Side-chain substitutions in a nanobody against dimethyladenosine transferase

The starting design was a 125-residue nanobody modelled against a dimethyladenosine transferase from Actinomycetota, whose sequence here may represent a single domain. It lay across adjoining patches of the target, with part of CDR3 running along a strand and the rest of its binding surface gathered around a hydrophobic loop and helix. All structures and effects on binding described here were computed, and none was measured.

Target sequence: MSQNDKQVSASREIAASAESLFKIVADASFHPVIDGSGTVRSSTGKSEPLRLGSKFGMNMKMGLPYRLTSTVVEFEQDRRIAWQHPGKHIWRYTFEPLDEVDGKPRTLVTETFDWAPSPIKFYIEGFGWPKRHKVNMAKTLEKLDAYVTNRASAL

Starting nanobody: QVQLVESGGGVVQPGRSLRLSCAASGSILRIDVDGWYRQAPGKQRELVASIIVEKGPTNYADSVKGRFTISRDNSKNTMYLQMNSLKPEDTAVYYCYAYALVWRNKDPGVFNLYWGQGTQVTVSS

Residues are numbered sequentially along each chain, not by an antibody scheme, and belong to the nanobody unless labelled as the target's. In the starting model, Y37, L113 and W115 surrounded target P119, while V33, Y97 and Y99 met target I120. D32 was hydrogen-bonded to target Y123, and CDR2 covered the helix bearing target F122, Y123 and F127. Along the strand, P108 and F111 rested on target Y66, and the backbones of G109 and F111 paired with that of target R67. This design was the first parent sequence, the term used here for the best design at each stage.

The first mutant was G109L+N112G, both in CDR3. G109 had offered only its backbone hydrogen bond to target R67, and N112 had grazed target P86. The predicted effect was positive, and the mutant became the parent sequence. L109 kept the hydrogen bond and laid its side chain against target L64 and Y66. V110 came to rest on target R67, although F111 lost its backbone bond there. The new hydrophobic packing probably explained the gain, but a contribution from G112 could not be excluded.

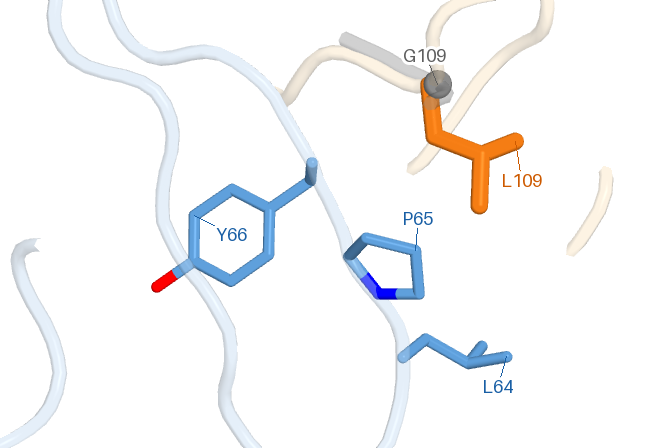
G109L is shown near target L64, P65 and Y66, with the old side chain in gray, the new one in orange and the target's residues in blue. The close-ups each come from a single predicted structure, whose polar contacts are dashed; the text goes by what most predictions agree on, which may be fewer bonds.

In D32L+R104S, the CDR1 aspartate bonded to target Y123 was replaced along with a CDR3 arginine that had no stable partner. The change was computed to be neutral and was not kept. L32 still leaned on the tyrosine, so nonpolar contact may have made up for the missing hydrogen bond.

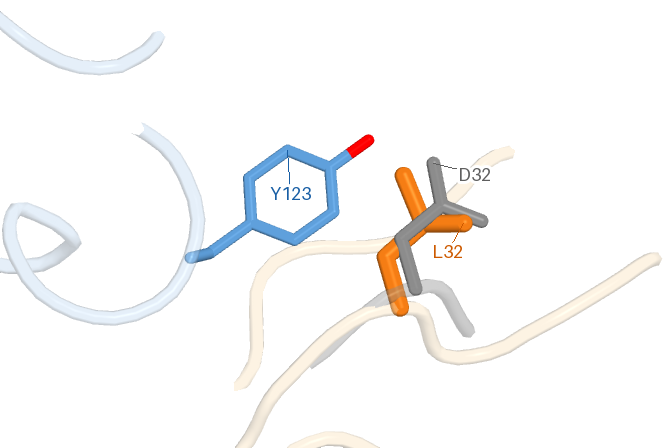
D32L is shown beside target Y123.

R30M+F111I altered a CDR1 residue at the fringe of target L64 and the CDR3 ring that lay on target Y66. It was expected to hurt binding greatly, and the parent sequence stood. The mutant could not be placed reliably on the target, leaving its contacts unknown. A branched isoleucine may have been a poor substitute for a flat ring against tyrosine, though the loss of R30 could also have mattered.

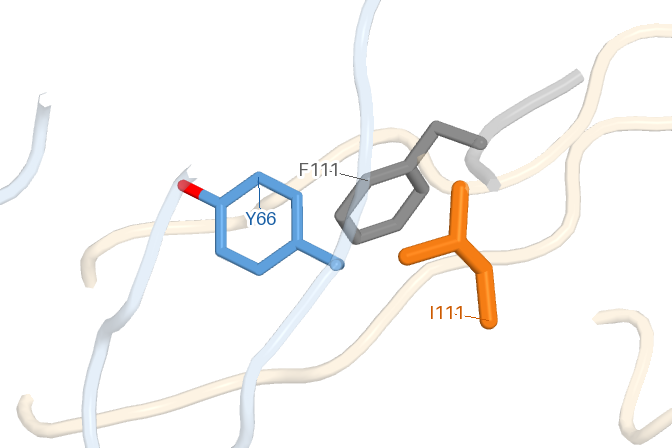
F111I is shown with target Y66.

Next came V33A+L113P. V33 in CDR1 had touched target I120 and Y123, and L113 in CDR3 had touched target K88 and P119. The predicted effect was strongly negative, with no dependable model of the complex, and the pair was dropped. Alanine would fill less of the hydrophobic space, while proline would restrict the backbone and remove its amide hydrogen. Either could have loosened the hold on the target loop.

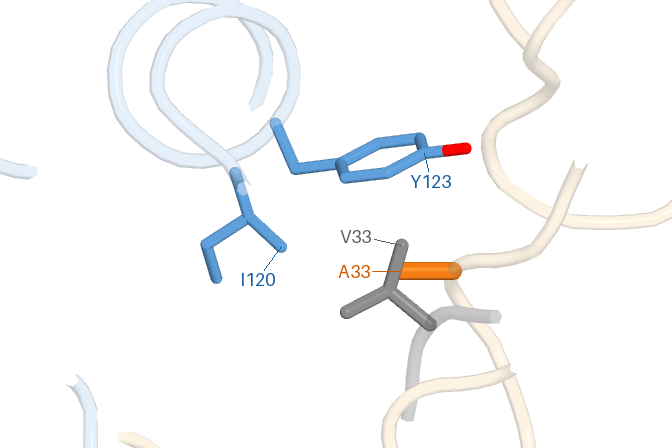
V33A is shown with target I120 and Y123.

Y97I+Y99S exchanged the CDR3 tyrosines that met target I120, of which Y99 also reached target G87 and Y123. This was computed to be highly unfavorable and was discarded. No trustworthy binding arrangement emerged. The large rings probably filled the space between the target's loops and helix in a way that the smaller side chains could not.

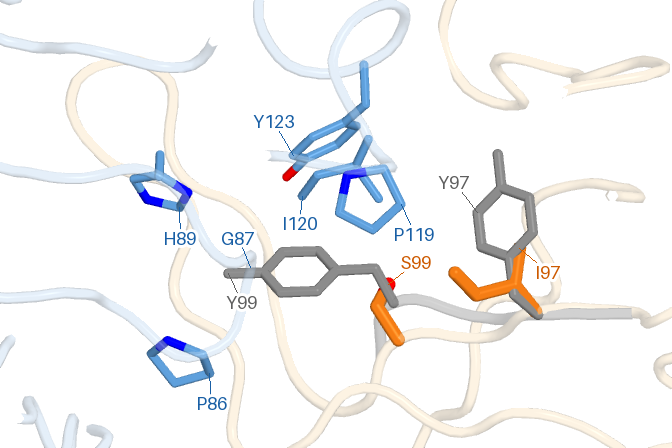
Y97I and Y99S, laid onto the earlier design's pose, are shown with target P86, G87, H89, P119, I120 and Y123.

V33I+T58I enlarged the valine lying on target I120 and Y123 and replaced a CDR2 threonine that only brushed target F122. The pair was expected to hurt, so the parent sequence was retained. I33 kept the valine's partners and added target F122, while I58 remained marginal. The contacts did not explain the decline, although crowding at position 33 was one possibility. Touching more of the target need not mean fitting it better.

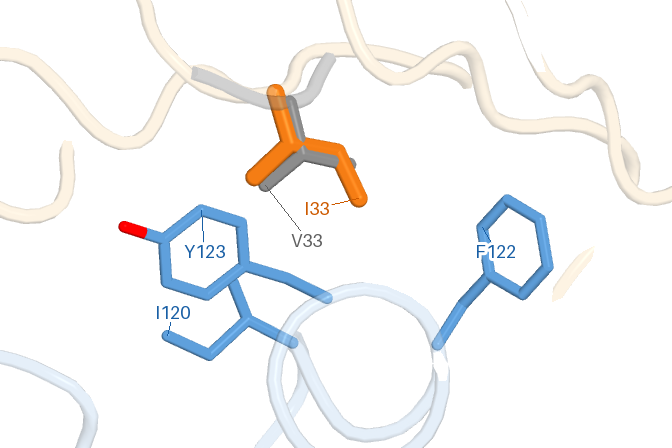
V33I is shown among target I120, F122 and Y123.

Y99V+L101M involved both patches, since Y99 had contacted target G87, I120 and Y123, and L101 had rested on target Y66. The predicted effect was large and negative, and neither substitution was kept. The nanobody's position became uncertain. Valine is hydrophobic but lacks the reach of tyrosine, which may have left a gap, and flexible methionine may have fitted less well than leucine.

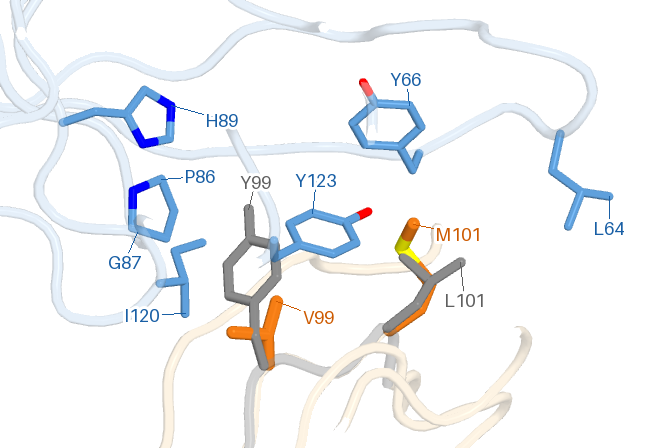
Y99V and L101M are shown with target residues including Y66, G87, I120 and Y123.

In P57M+G112L, the CDR2 proline had lain against target F122, and the CDR3 glycine had scarcely reached target P86. The mutant was computed to be much less favorable than the parent sequence and was set aside. With no reliable complex to inspect, the cause remained open. Proline and glycine both strongly influence backbone shape, so replacing either might have distorted a binding loop.

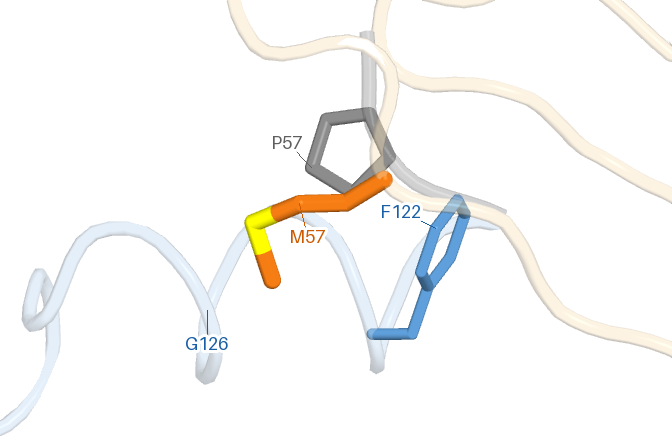
P57M is shown near target F122 and G126.

V110E+F111Y changed neighbors along the target strand, where V110 had touched target R67 and F111 target Y66. These substitutions were expected to help, and both entered the parent sequence. E110 stayed against target R67 and formed a hydrogen bond to target T69, while Y111 kept target Y66 and extended to target L68. Glutamate plausibly suited the polar, positively charged side of the strand, and tyrosine preserved the ring that isoleucine had lacked. Their separate contributions were not resolved.

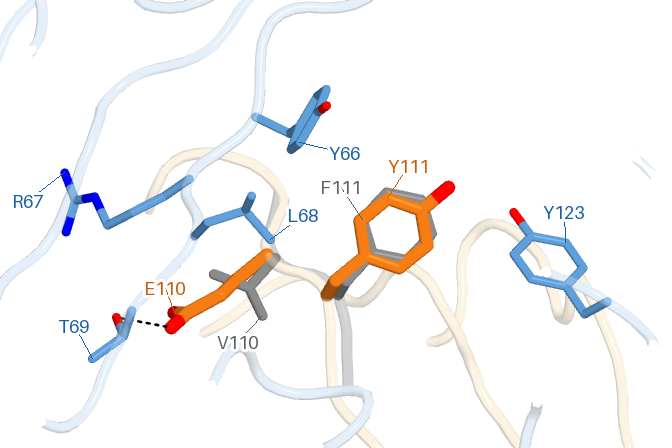
V110E and F111Y are shown with target Y66, R67, L68, T69 and Y123.

On this background, K55F+L113T replaced a CDR2 lysine lying on target F127 and the leucine beside target K88 and P119. The predicted effect was severely negative, and the mutant, which had no well-defined placement, was rejected. Threonine may have been too short and polar to cover the target proline, or the bulky phenylalanine may have disturbed CDR2.

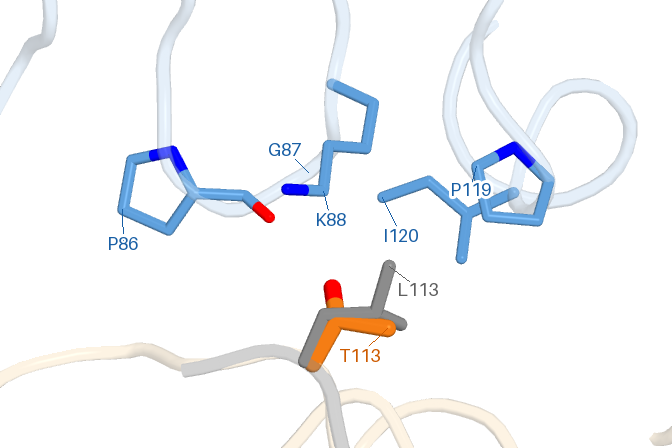
L113T, superimposed on the earlier design's pose, is shown with target P86, G87, K88, P119 and I120.

I52V+K55H lay wholly in CDR2, where I52 had contacted target F122 and F127, and K55 target F127. It was computed to be unfavorable and was not carried forward. V52 touched target Y123 and F127, but H55 found no lasting partner. Elsewhere, Y97 replaced Y37 as the hydrogen-bond partner of the target P119 backbone and left target I120, while Y99 lost target Y123. Reduced coverage of the aromatic helix may have shifted the surrounding interface.

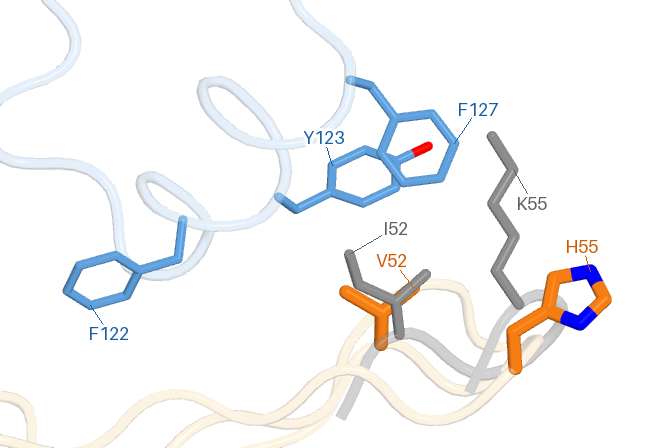
I52V and K55H are shown against target F122, Y123 and F127.

I52E+P57W changed the same isoleucine together with the proline on target F122. Predicted binding was essentially unchanged, and the parent sequence stayed. E52 lay against target F122, Y123 and F127, and W57 reached target G126 and F127. Y97 again took over the hydrogen bond from Y37 and left target I120, V33 gained target F122, and W115 lost target P119. Gains and losses appeared to cancel.

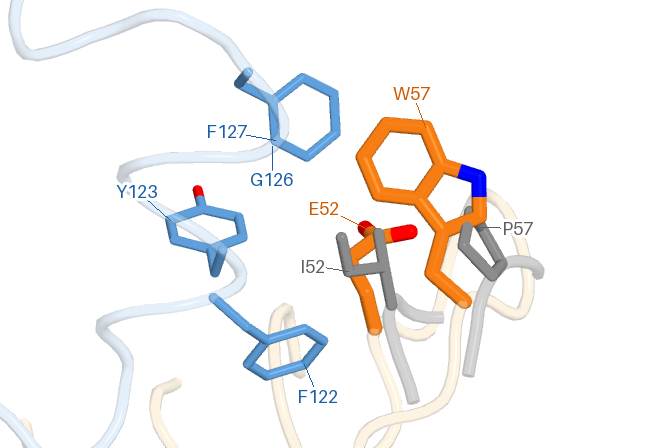
I52E and P57W are shown with target F122, Y123, G126 and F127.

Y99V+L113I removed the ring spanning target G87, I120 and Y123 and moved the branch point of the side chain on target K88 and P119. It was expected to hurt badly, gave no credible bound structure, and was abandoned. Every mutant lacking Y99 had now fared very poorly, which suggested a need for the ring, although each had carried another substitution.

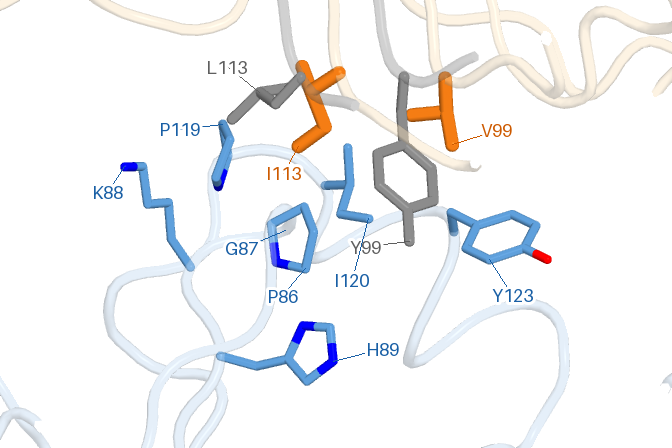
Y99V and L113I are shown with target residues including G87, K88, P119, I120 and Y123.

In D32H+P108L, the aspartate had been hydrogen-bonded to target Y123, and the CDR3 proline by then rested on target R67. The computed effect was negligible, and neither substitution was adopted. H32 and L108 touched the same partners without the hydrogen bond, and L109 regained a contact with target L64. As with D32L, the bond at position 32 seemed dispensable so long as packing remained.

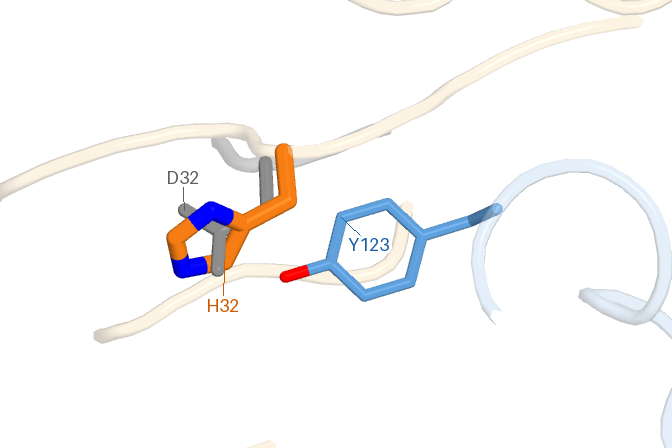
D32H is shown next to target Y123.

L29F+W103R paired a CDR1 leucine that skimmed target L64 with a CDR3 tryptophan that made no persistent contact. It was computed to be favorable and became the parent sequence. F29 remained peripheral and R103 found no steady partner, but the backbone hydrogen bond between position 111 and target R67 returned. The new side chains' own contacts did not account for the gain, which may have come indirectly through loop conformation.

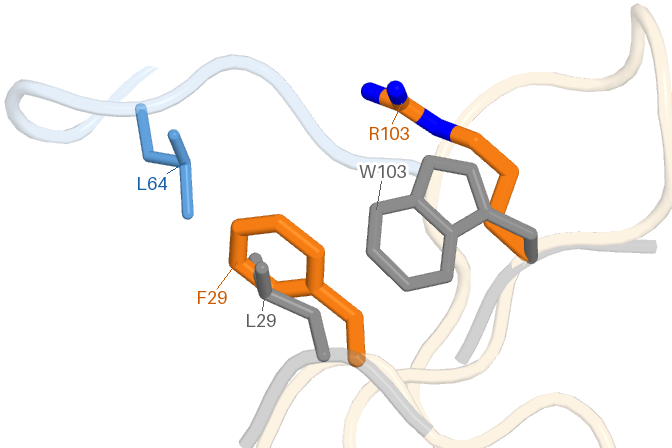
L29F and W103R are shown with target L64.

F29D+L113I then replaced that phenylalanine at the edge of target L64, along with the leucine on target K88 and P119. The predicted effect was strongly negative, and the parent sequence was kept. D29 had no stable contact, and I113 touched target G87 and P119 but no longer target K88. Y97 traded its packing on target I120 for a hydrogen bond to the target P119 backbone, L109 left target Y66, and Y111 lost its backbone bond. Either the new charge or the altered branching may have unsettled CDR3 across both patches.

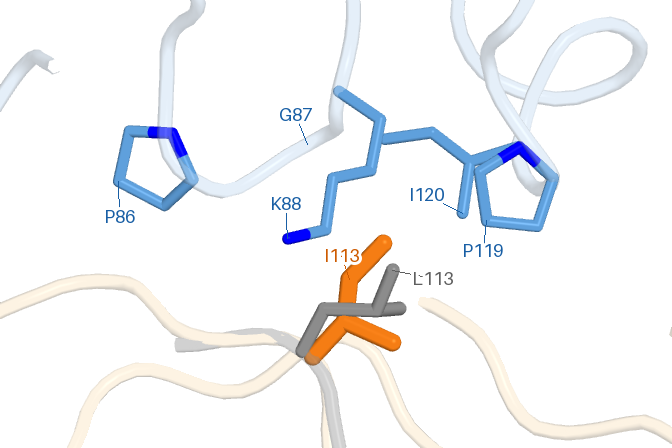
L113I is shown with target P86, G87, K88, P119 and I120.

In R30Y+L101S, the arginine had lightly touched target L64 and the leucine had lain on target Y66. The pair was expected to hurt substantially and was not retained. Neither new residue held a steady contact. Loss of hydrophobic cover for target Y66 was the simplest explanation, though a role for R30 remained possible.

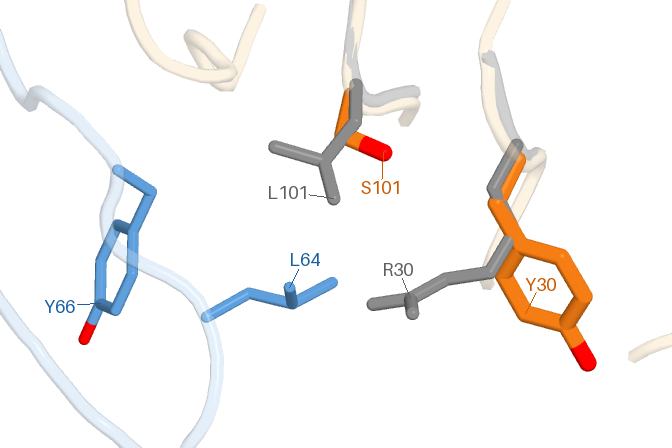
R30Y and L101S are shown with target L64 and Y66.

L109G+L113V removed the side chain on target L64 and Y66 and shortened the one on target K88 and P119. It was computed to be unfavorable, leaving the parent sequence in place. G109 kept only its backbone bond to target R67, V113 exchanged target K88 for G87, and Y97 lost target I120. P108 gained target P65 and E110 bonded to the target T69 backbone, but these additions apparently did not offset the lost leucine packing.

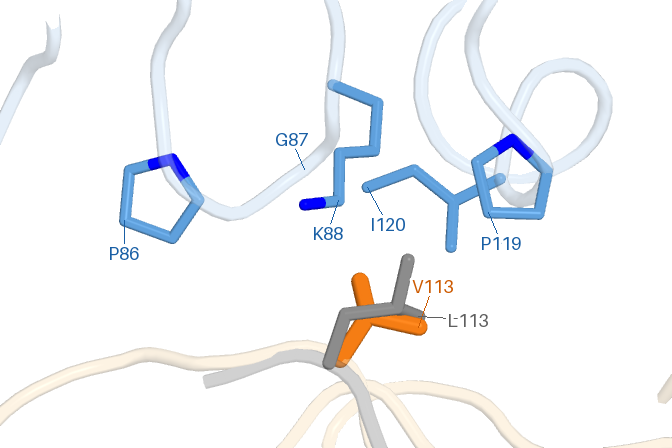
L113V is shown with target P86, G87, K88, P119 and I120.

The best design overall was therefore L29F+W103R+G109L+V110E+F111Y+N112G. Its predicted binding was far more favorable than that of the starting design, and its interface was modelled with confidence.

Final nanobody: QVQLVESGGGVVQPGRSLRLSCAASGSIFRIDVDGWYRQAPGKQRELVASIIVEKGPTNYADSVKGRFTISRDNSKNTMYLQMNSLKPEDTAVYYCYAYALVRRNKDPLEYGLYWGQGTQVTVSS

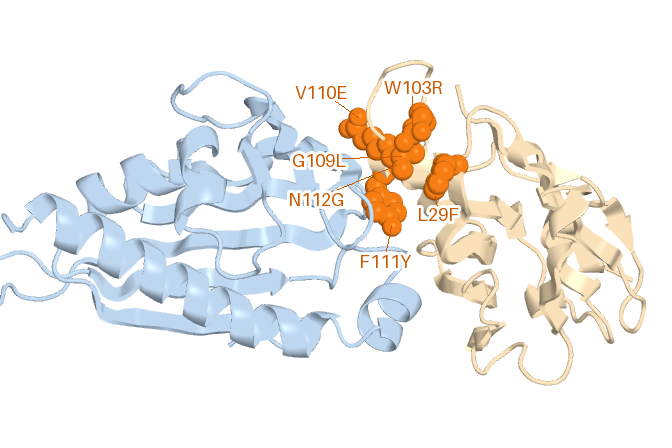
The whole final complex is shown with the target in pale blue, the nanobody in pale orange and the side chains that differ from the start as orange spheres.

Taken together, the predictions favored a binder that enclosed target P119 and I120 with aromatic and aliphatic side chains: Y37, Y97, Y99 and W115, a compact valine at 33, and leucine at 113. On the aromatic helix, I52, P57 and N59 supplied the packing, and position 32 accepted several side chains that stayed against target Y123. Along the strand, the preferred arrangement combined backbone pairing to target R67, leucines at 101 and 109 and an aromatic ring at 111 around target Y66, and glutamate at 110 toward target R67 and T69. F29 and R103 were favored as a pair without a clear direct role.

The predictions argued against shrinking the CDR3 tyrosines, giving up the ring at 111 or the leucines at 101 and 109, resizing V33, and replacing L113 even with isoleucine or valine. Because the substitutions were always made in pairs, these preferences were best supported where different mutants agreed, most of all for a large ring at 99 and leucine at 113.